Client: Which surface of the target does this nanobody cover?

Consultant: A mostly helical face of the DUF721 domain-containing protein from Candidatus Falkowbacteria, along with a neighbouring loop. Every structure and outcome here is a prediction, with no binding measurements behind it.

Client: These are the sequences, each numbered sequentially rather than by an antibody scheme.

Target: MFTPIKNILISNVKSSGFSRQVDAAQAIEFFDKVIVEIFGSNVREKAKALYFKNQSLTIACLSSVFIQEMYLRRSKIIREINKKLGGEVVKSLKFRI

Starting nanobody: DVQLVESGGGLVQPGGSLRLSCAASESISSLNRLAWYRQGPGEQRELVAVILQSGSTLYADSVKGRFTISRDNAKNMVYLLMSNLRPEDTAVYYCNRNSNSPWGQGTQVTVSS

Co-folded model of the target and the binder:
Amino acid sequence: MFTPIKNILISNVKSSGFSRQVDAAQAIEFFDKVIVEIFGSNVREKAKALYFKNQSLTIACLSSVFIQEMYLRRSKIIREINKKLGGEVVKSLKFRI
Amino acid sequence: DVQLVESGGGLVQPGGSLRLSCAASESISSLNRLAWYRQGPGEQRELVAVILQSGSTLYADSVKGRFTISRDNAKNMVYLLMSNLRPEDTAVYYCNRNSNSPWGQGTQVTVSS
């Protein structure tokens, strides 16, 4: 059985500070898309990604009740963001008011 | 499955300009990002420019202010306008969605004095 072409291609890209900047910008943008897909469009007024640093996405939420809603689904949110990124980029979510 | 084909490379003098093109086999309007990478002789591919679905663009410091990425969703085209080219810009340039997608053949850009 042949090795999948995708596995062969992944190792050929240089790691860089620019790549990390792009990952951060994409994680923030994809978070907005992902929470709409999970919670519906009114969620845009209840949560906002603030920044991505050290593989952790920090999210501001309107209330502690909504933090609990998001926290219960944190693994799904992470998985969907990483699917759009094409790799294991986001490792955790941090929530705050 | 989107196929991406690069073109527009060539030989150019330092300070010159080129526009690279990337033709997609299908609609690109829903793709989360499109990017240009380059690979110099004996080097790994490096990311140089990204355009996101939102239209936001990002550039590596080495090309910022000299390169412009753009997309034309109606024509399914991605472009890289390169100006004020330098010998260190010599590379094979690749258009791709991300590093996990199959690579095309690329297009050679050679900047020589």

Consultant: The nanobody's framework meets the target's loop at N12, V13 and K14, while its framework, CDR1 and CDR2 cover the helical stretch from F18 to K33. Each variant is compared with the parent, the best design so far.

Client: Binder S54 in CDR2 hydrogen-bonds to target E29, and S99 in CDR3 rests on target V13. Tell me what S54K with S99W does to affinity.

Consultant: Lowers it, by prediction. No reliable pose emerges. Either larger side chain might crowd its site, but their effects cannot be separated.

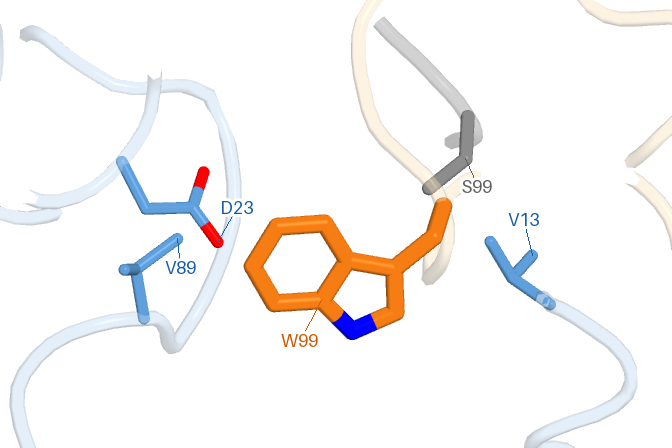
S99W beside target V13, D23 and V89, with the old side chain gray, the new one orange and target residues blue. These views use one predicted model apiece and draw its polar contacts as dashes; a bond that most other predictions lack is treated as absent in the text.

Client: Binder R33 in CDR1 packs against and hydrogen-bonds to target Q26; L52 in CDR2 lies on Q26 and E29. Do R33G and L52H tend to improve or spoil binding?

Consultant: They are predicted to spoil it badly, leaving the pose uncertain. Disturbing two side chains that cover Q26 may be the cause.

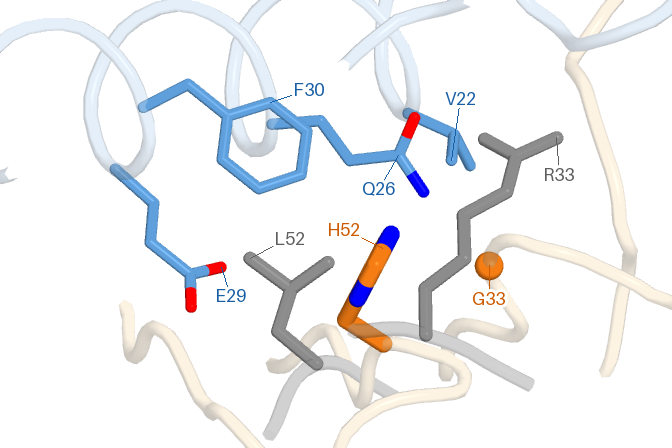
R33G and L52H with target V22, Q26, E29 and F30.

Client: How does S54N with P102E stack up? The serine bonds to target E29, while the CDR3 proline makes no lasting contact.

Consultant: Behind the parent in predicted binding. N54 only grazes E29, binder L52 loses its contact there, and E102 stays off the target. I suspect the lost hydrogen bonds, though replacing proline could also matter.

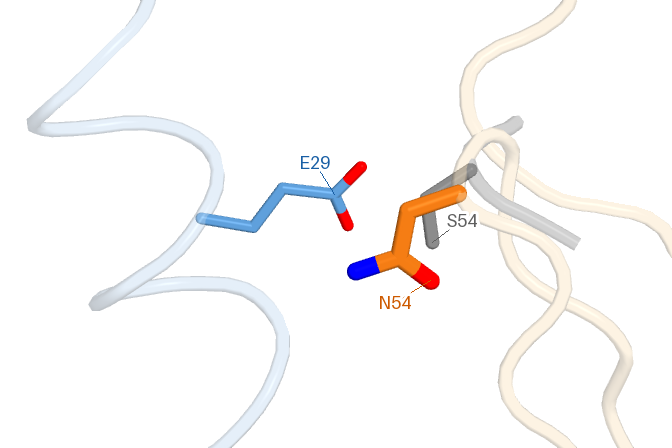
S54N beside target E29.

Client: Binder Q53 in CDR2 hydrogen-bonds to target K33, and N100 in CDR3 to the backbone of target G86. Would Q53N with N100K make binding worse or better?

Consultant: Neither, in the model. The shorter N53 hardly reaches K33, while K100 keeps the G86 bond. The bond from position 53 may be dispensable.

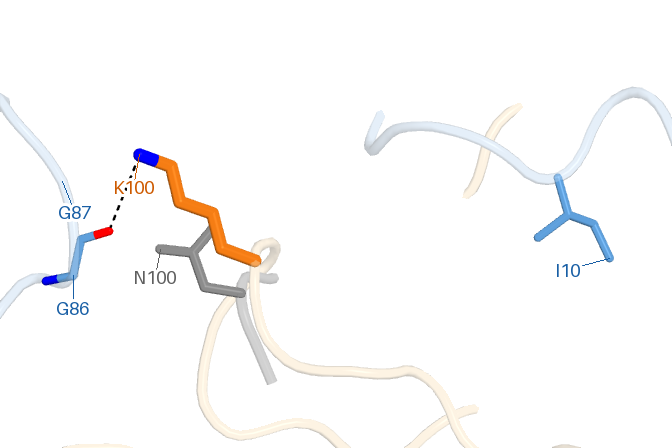
N100K near target I10, G86 and G87.

Client: Tell me what R33K with L58M does. R33 bonds to target Q26, and L58 in CDR2 packs against target F18 and V22.

Consultant: It raises predicted affinity, so this becomes the parent. Binder K33 still lies on Q26 without the hydrogen bond, and N100 loses its G86 bond. M58 extends its contacts to Q21 and A25, but that does not establish which substitution helps.

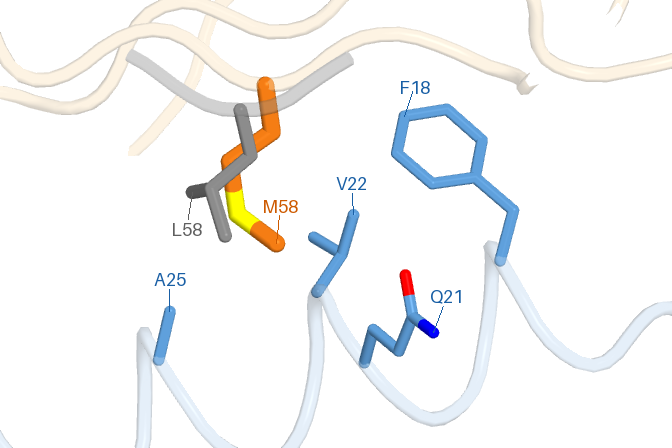
L58M with target F18, Q21, V22 and A25.

Client: M58 now covers that patch, and neighbouring Y59 just brushes target F18. Do M58S and Y59W improve or spoil binding?

Consultant: They spoil predicted binding severely, and no dependable pose remains. A small polar serine probably leaves the greasy patch uncovered, although the bulky tryptophan may contribute.

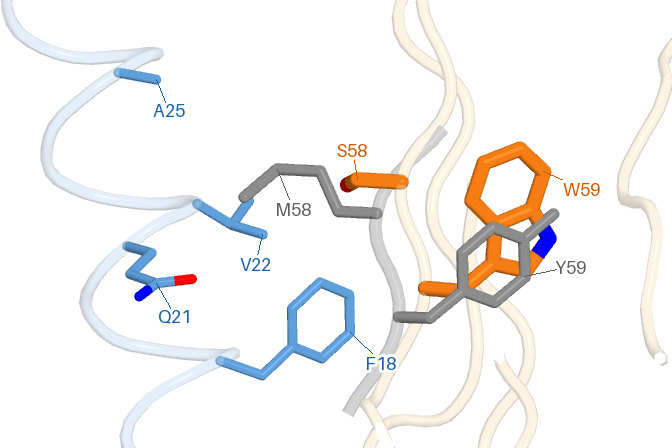
M58S and Y59W with target F18, Q21, V22 and A25.

Client: S56 in CDR2 has only a glancing contact with target E29. How does S56R compare?

Consultant: It is ahead in computed binding and is carried forward. R56 only skims A25 and E29, so direct contacts explain little. Its positive charge may attract the glutamate from a distance.

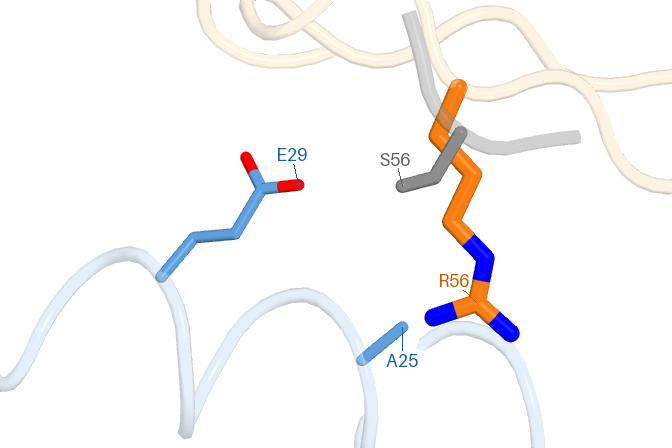
S56R near target A25 and E29.

Client: With R56 near target E29 and S99 on target V13, would R56E plus S99G be worse or better?

Consultant: Worse, by prediction. E56 puts a negative charge near E29, and G99 scarcely touches V13. Binder L52 loses E29, while N32 trades a hydrogen bond to target K33 for one to the K84 backbone. Repulsion and lost packing are both plausible causes.

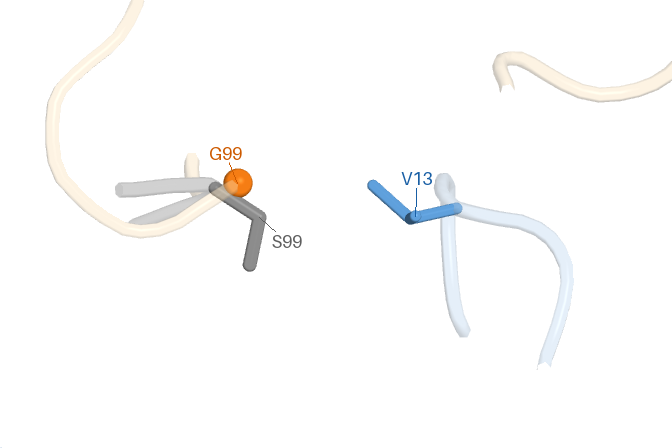
S99G beside target V13.

Client: V50 in CDR2 packs against target F18 and V22, while Y59 grazes F18. What do V50T and Y59F do to affinity?

Consultant: They leave it about unchanged in the model. T50 keeps V22 but loses F18, and F59 remains peripheral. New contacts may compensate: binder N32 meets target K84, binder K33 bonds to Q26, and Q53 packs against target K33.

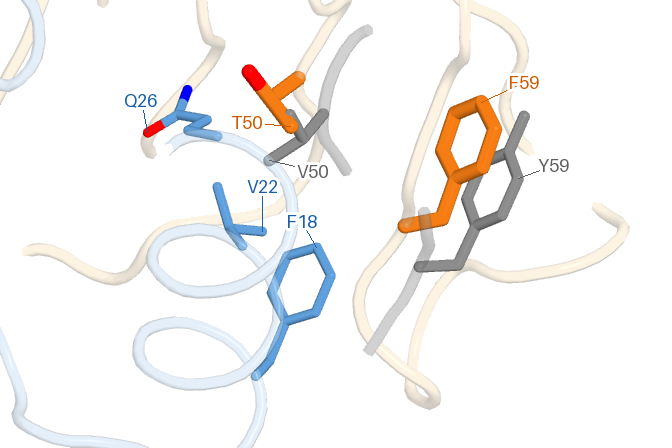
V50T and Y59F with target F18, V22 and Q26.

Client: Does S99T, where serine rests on target V13, improve or spoil binding?

Consultant: It is expected to do neither. Threonine keeps that contact, and its extra methyl apparently adds little.

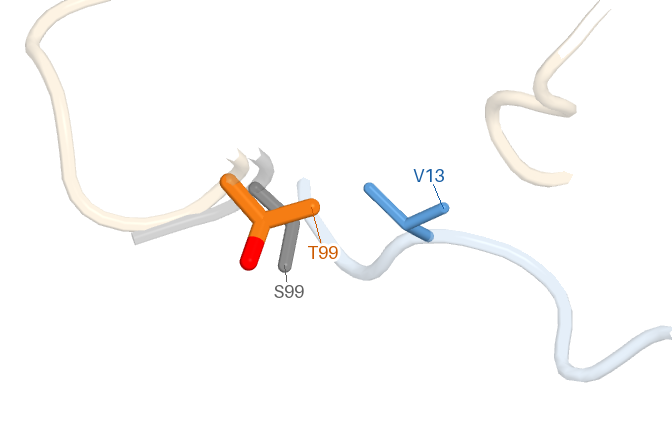
S99T beside target V13.

Client: M58 touches target F18, Q21, V22 and A25. How does M58F stack up?

Consultant: Behind the parent in predicted affinity. Phenylalanine touches the same residues, so the contacts do not explain the drop. A rigid ring may fit less comfortably than an aliphatic chain.

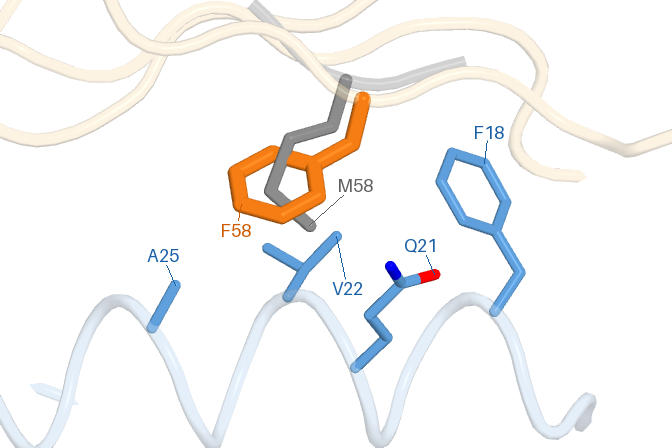
M58F with target F18, Q21, V22 and A25.

Client: Would Y59K, replacing the ring that brushes target F18, be worse or better?

Consultant: Neither, as modelled. Lysine brushes F18 too, suggesting that the ring contributes little.

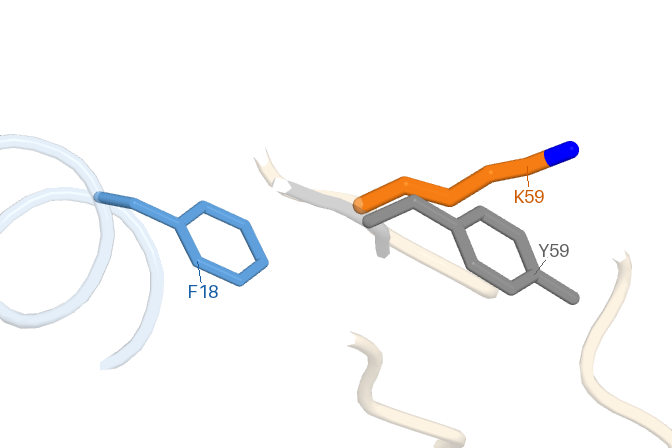
Y59K near target F18.

Client: Tell me what Y59K does together with R56K, where arginine skims target A25 and E29.

Consultant: Predicted affinity stays about the same. K56 grazes only A25, and K59 still grazes F18. This fits the idea that charge matters more at 56 than a particular contact.

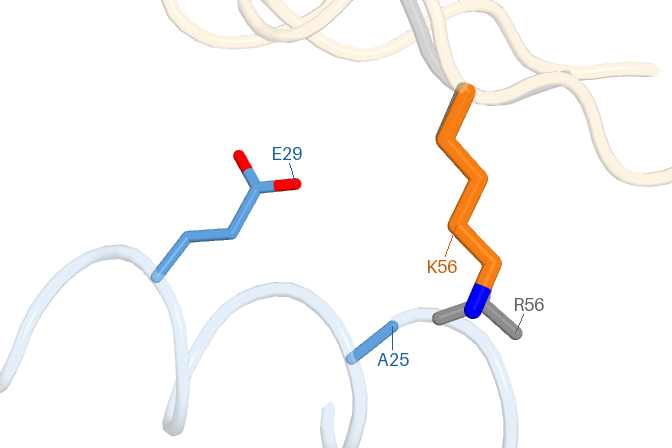
R56K near target A25 and E29.

Client: Binder K33 lies on target Q26, and Y59 sits at the edge of F18. Do K33L and Y59F improve or spoil binding?

Consultant: Seemingly neither, in the prediction. Both contacts persist. Leucine's fit suggests that position 33 can serve through packing, without a charge.

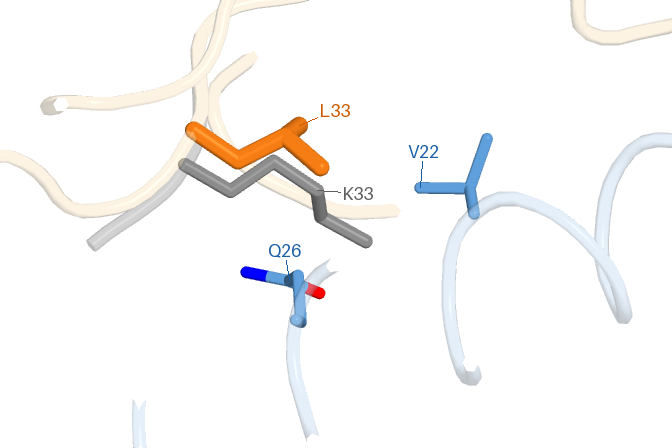
K33L with target V22 and Q26.

Client: How does Q53S with Y59R compare? Q53 bonds to target K33, and Y59 grazes F18.

Consultant: Roughly level in computed binding. Serine also bonds to K33, and arginine barely meets F18. Both positions appear permissive.

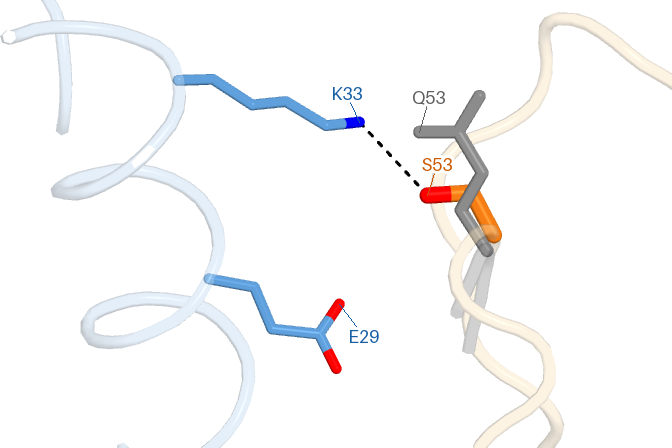
Q53S with target E29 and K33.

Client: N32 in CDR1 packs against target F30 and hydrogen-bonds to target K33. Would N32D be worse or better?

Consultant: Neither, by prediction. D32 keeps F30 and forms a salt bridge with K33. The cost of stripping water from the charges may offset their attraction.

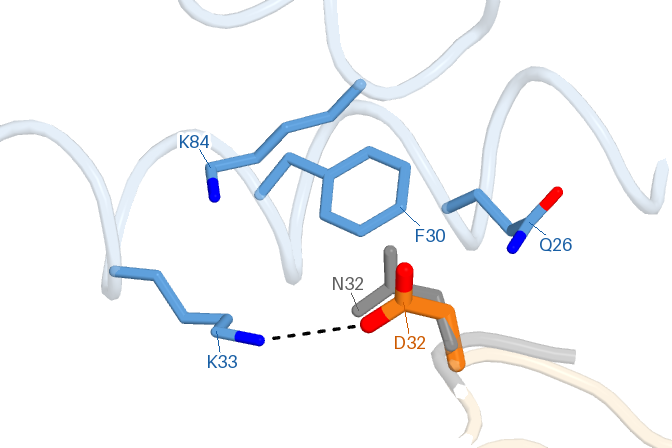
N32D with target Q26, F30, K33 and K84.

Client: What does N32D do alongside M58L? The parent's N32 meets target F30 and K33, and its M58 spans F18, Q21, V22 and A25.

Consultant: The pair raises predicted affinity and is kept. D32 again forms the salt bridge, while L58 packs against just F18 and A25. Binder R45 gains a hydrogen bond to target N12, and L52 reaches A25. Since N32D alone is level, the gain points to leucine, at least alongside D32. Methionine's wider reach may therefore not explain the earlier gain with R33K.

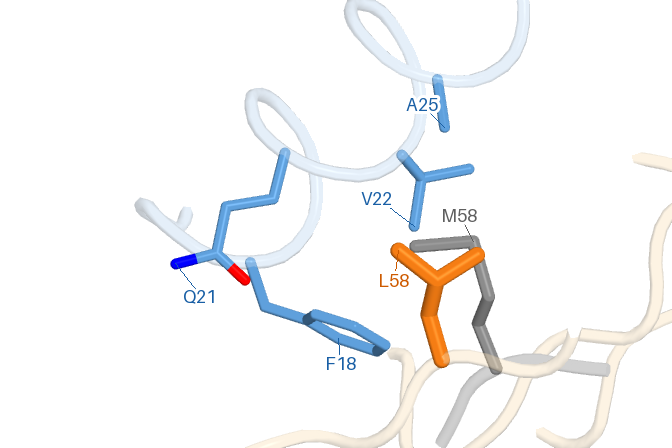
M58L with target F18, Q21, V22 and A25.

Client: Which design is best overall?

Consultant: That one, carrying N32D, R33K and S56R, with the original L58 restored. Its predicted binding is far better than the start's, with moderate confidence in the interface.

Final nanobody: DVQLVESGGGLVQPGGSLRLSCAASESISSLDKLAWYRQGPGEQRELVAVILQSGRTLYADSVKGRFTISRDNAKNMVYLLMSNLRPEDTAVYYCNRNSNSPWGQGTQVTVSS

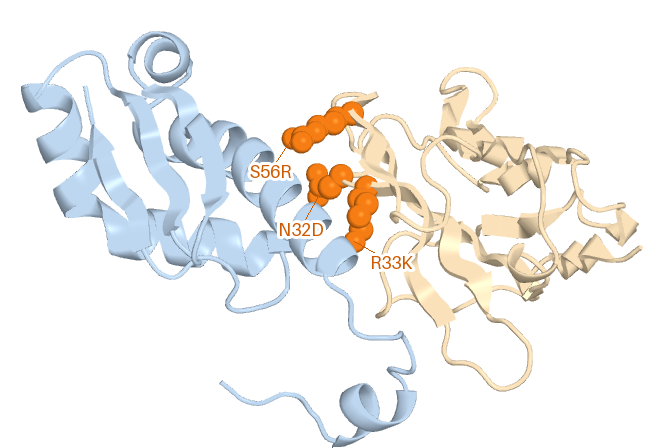
The final complex, with the target pale blue, the binder pale orange and side chains that differ from the start as orange spheres.

Client: What does this target want from a binder?

Consultant: The predictions favor aliphatic packing on the target patch around F18, V22 and A25, supplied by binder L47, V50, L52 and L58. Position 58 takes leucine or methionine better than phenylalanine. Near target E29, they favor serine at 54 for hydrogen bonding and a positive side chain at 56. Binder 33 can cover Q26 with lysine or leucine, and 32 can meet target F30 and K33 with aspartate or asparagine.

At the target's loop, serine or threonine suits binder 99. Binder Y37, R45 and W103 also surround V13, with R45 pairing backbone to backbone with N12 and K14, though these framework positions are untested. Positions 53 and 59 accept several side chains.

The models argue against a negative charge at 56, longer residues at 54, glycine at 33 or 99, histidine at 52, serine at 58 and tryptophan at 59 or 99. Each of those comes from a paired substitution, so its individual cost remains uncertain.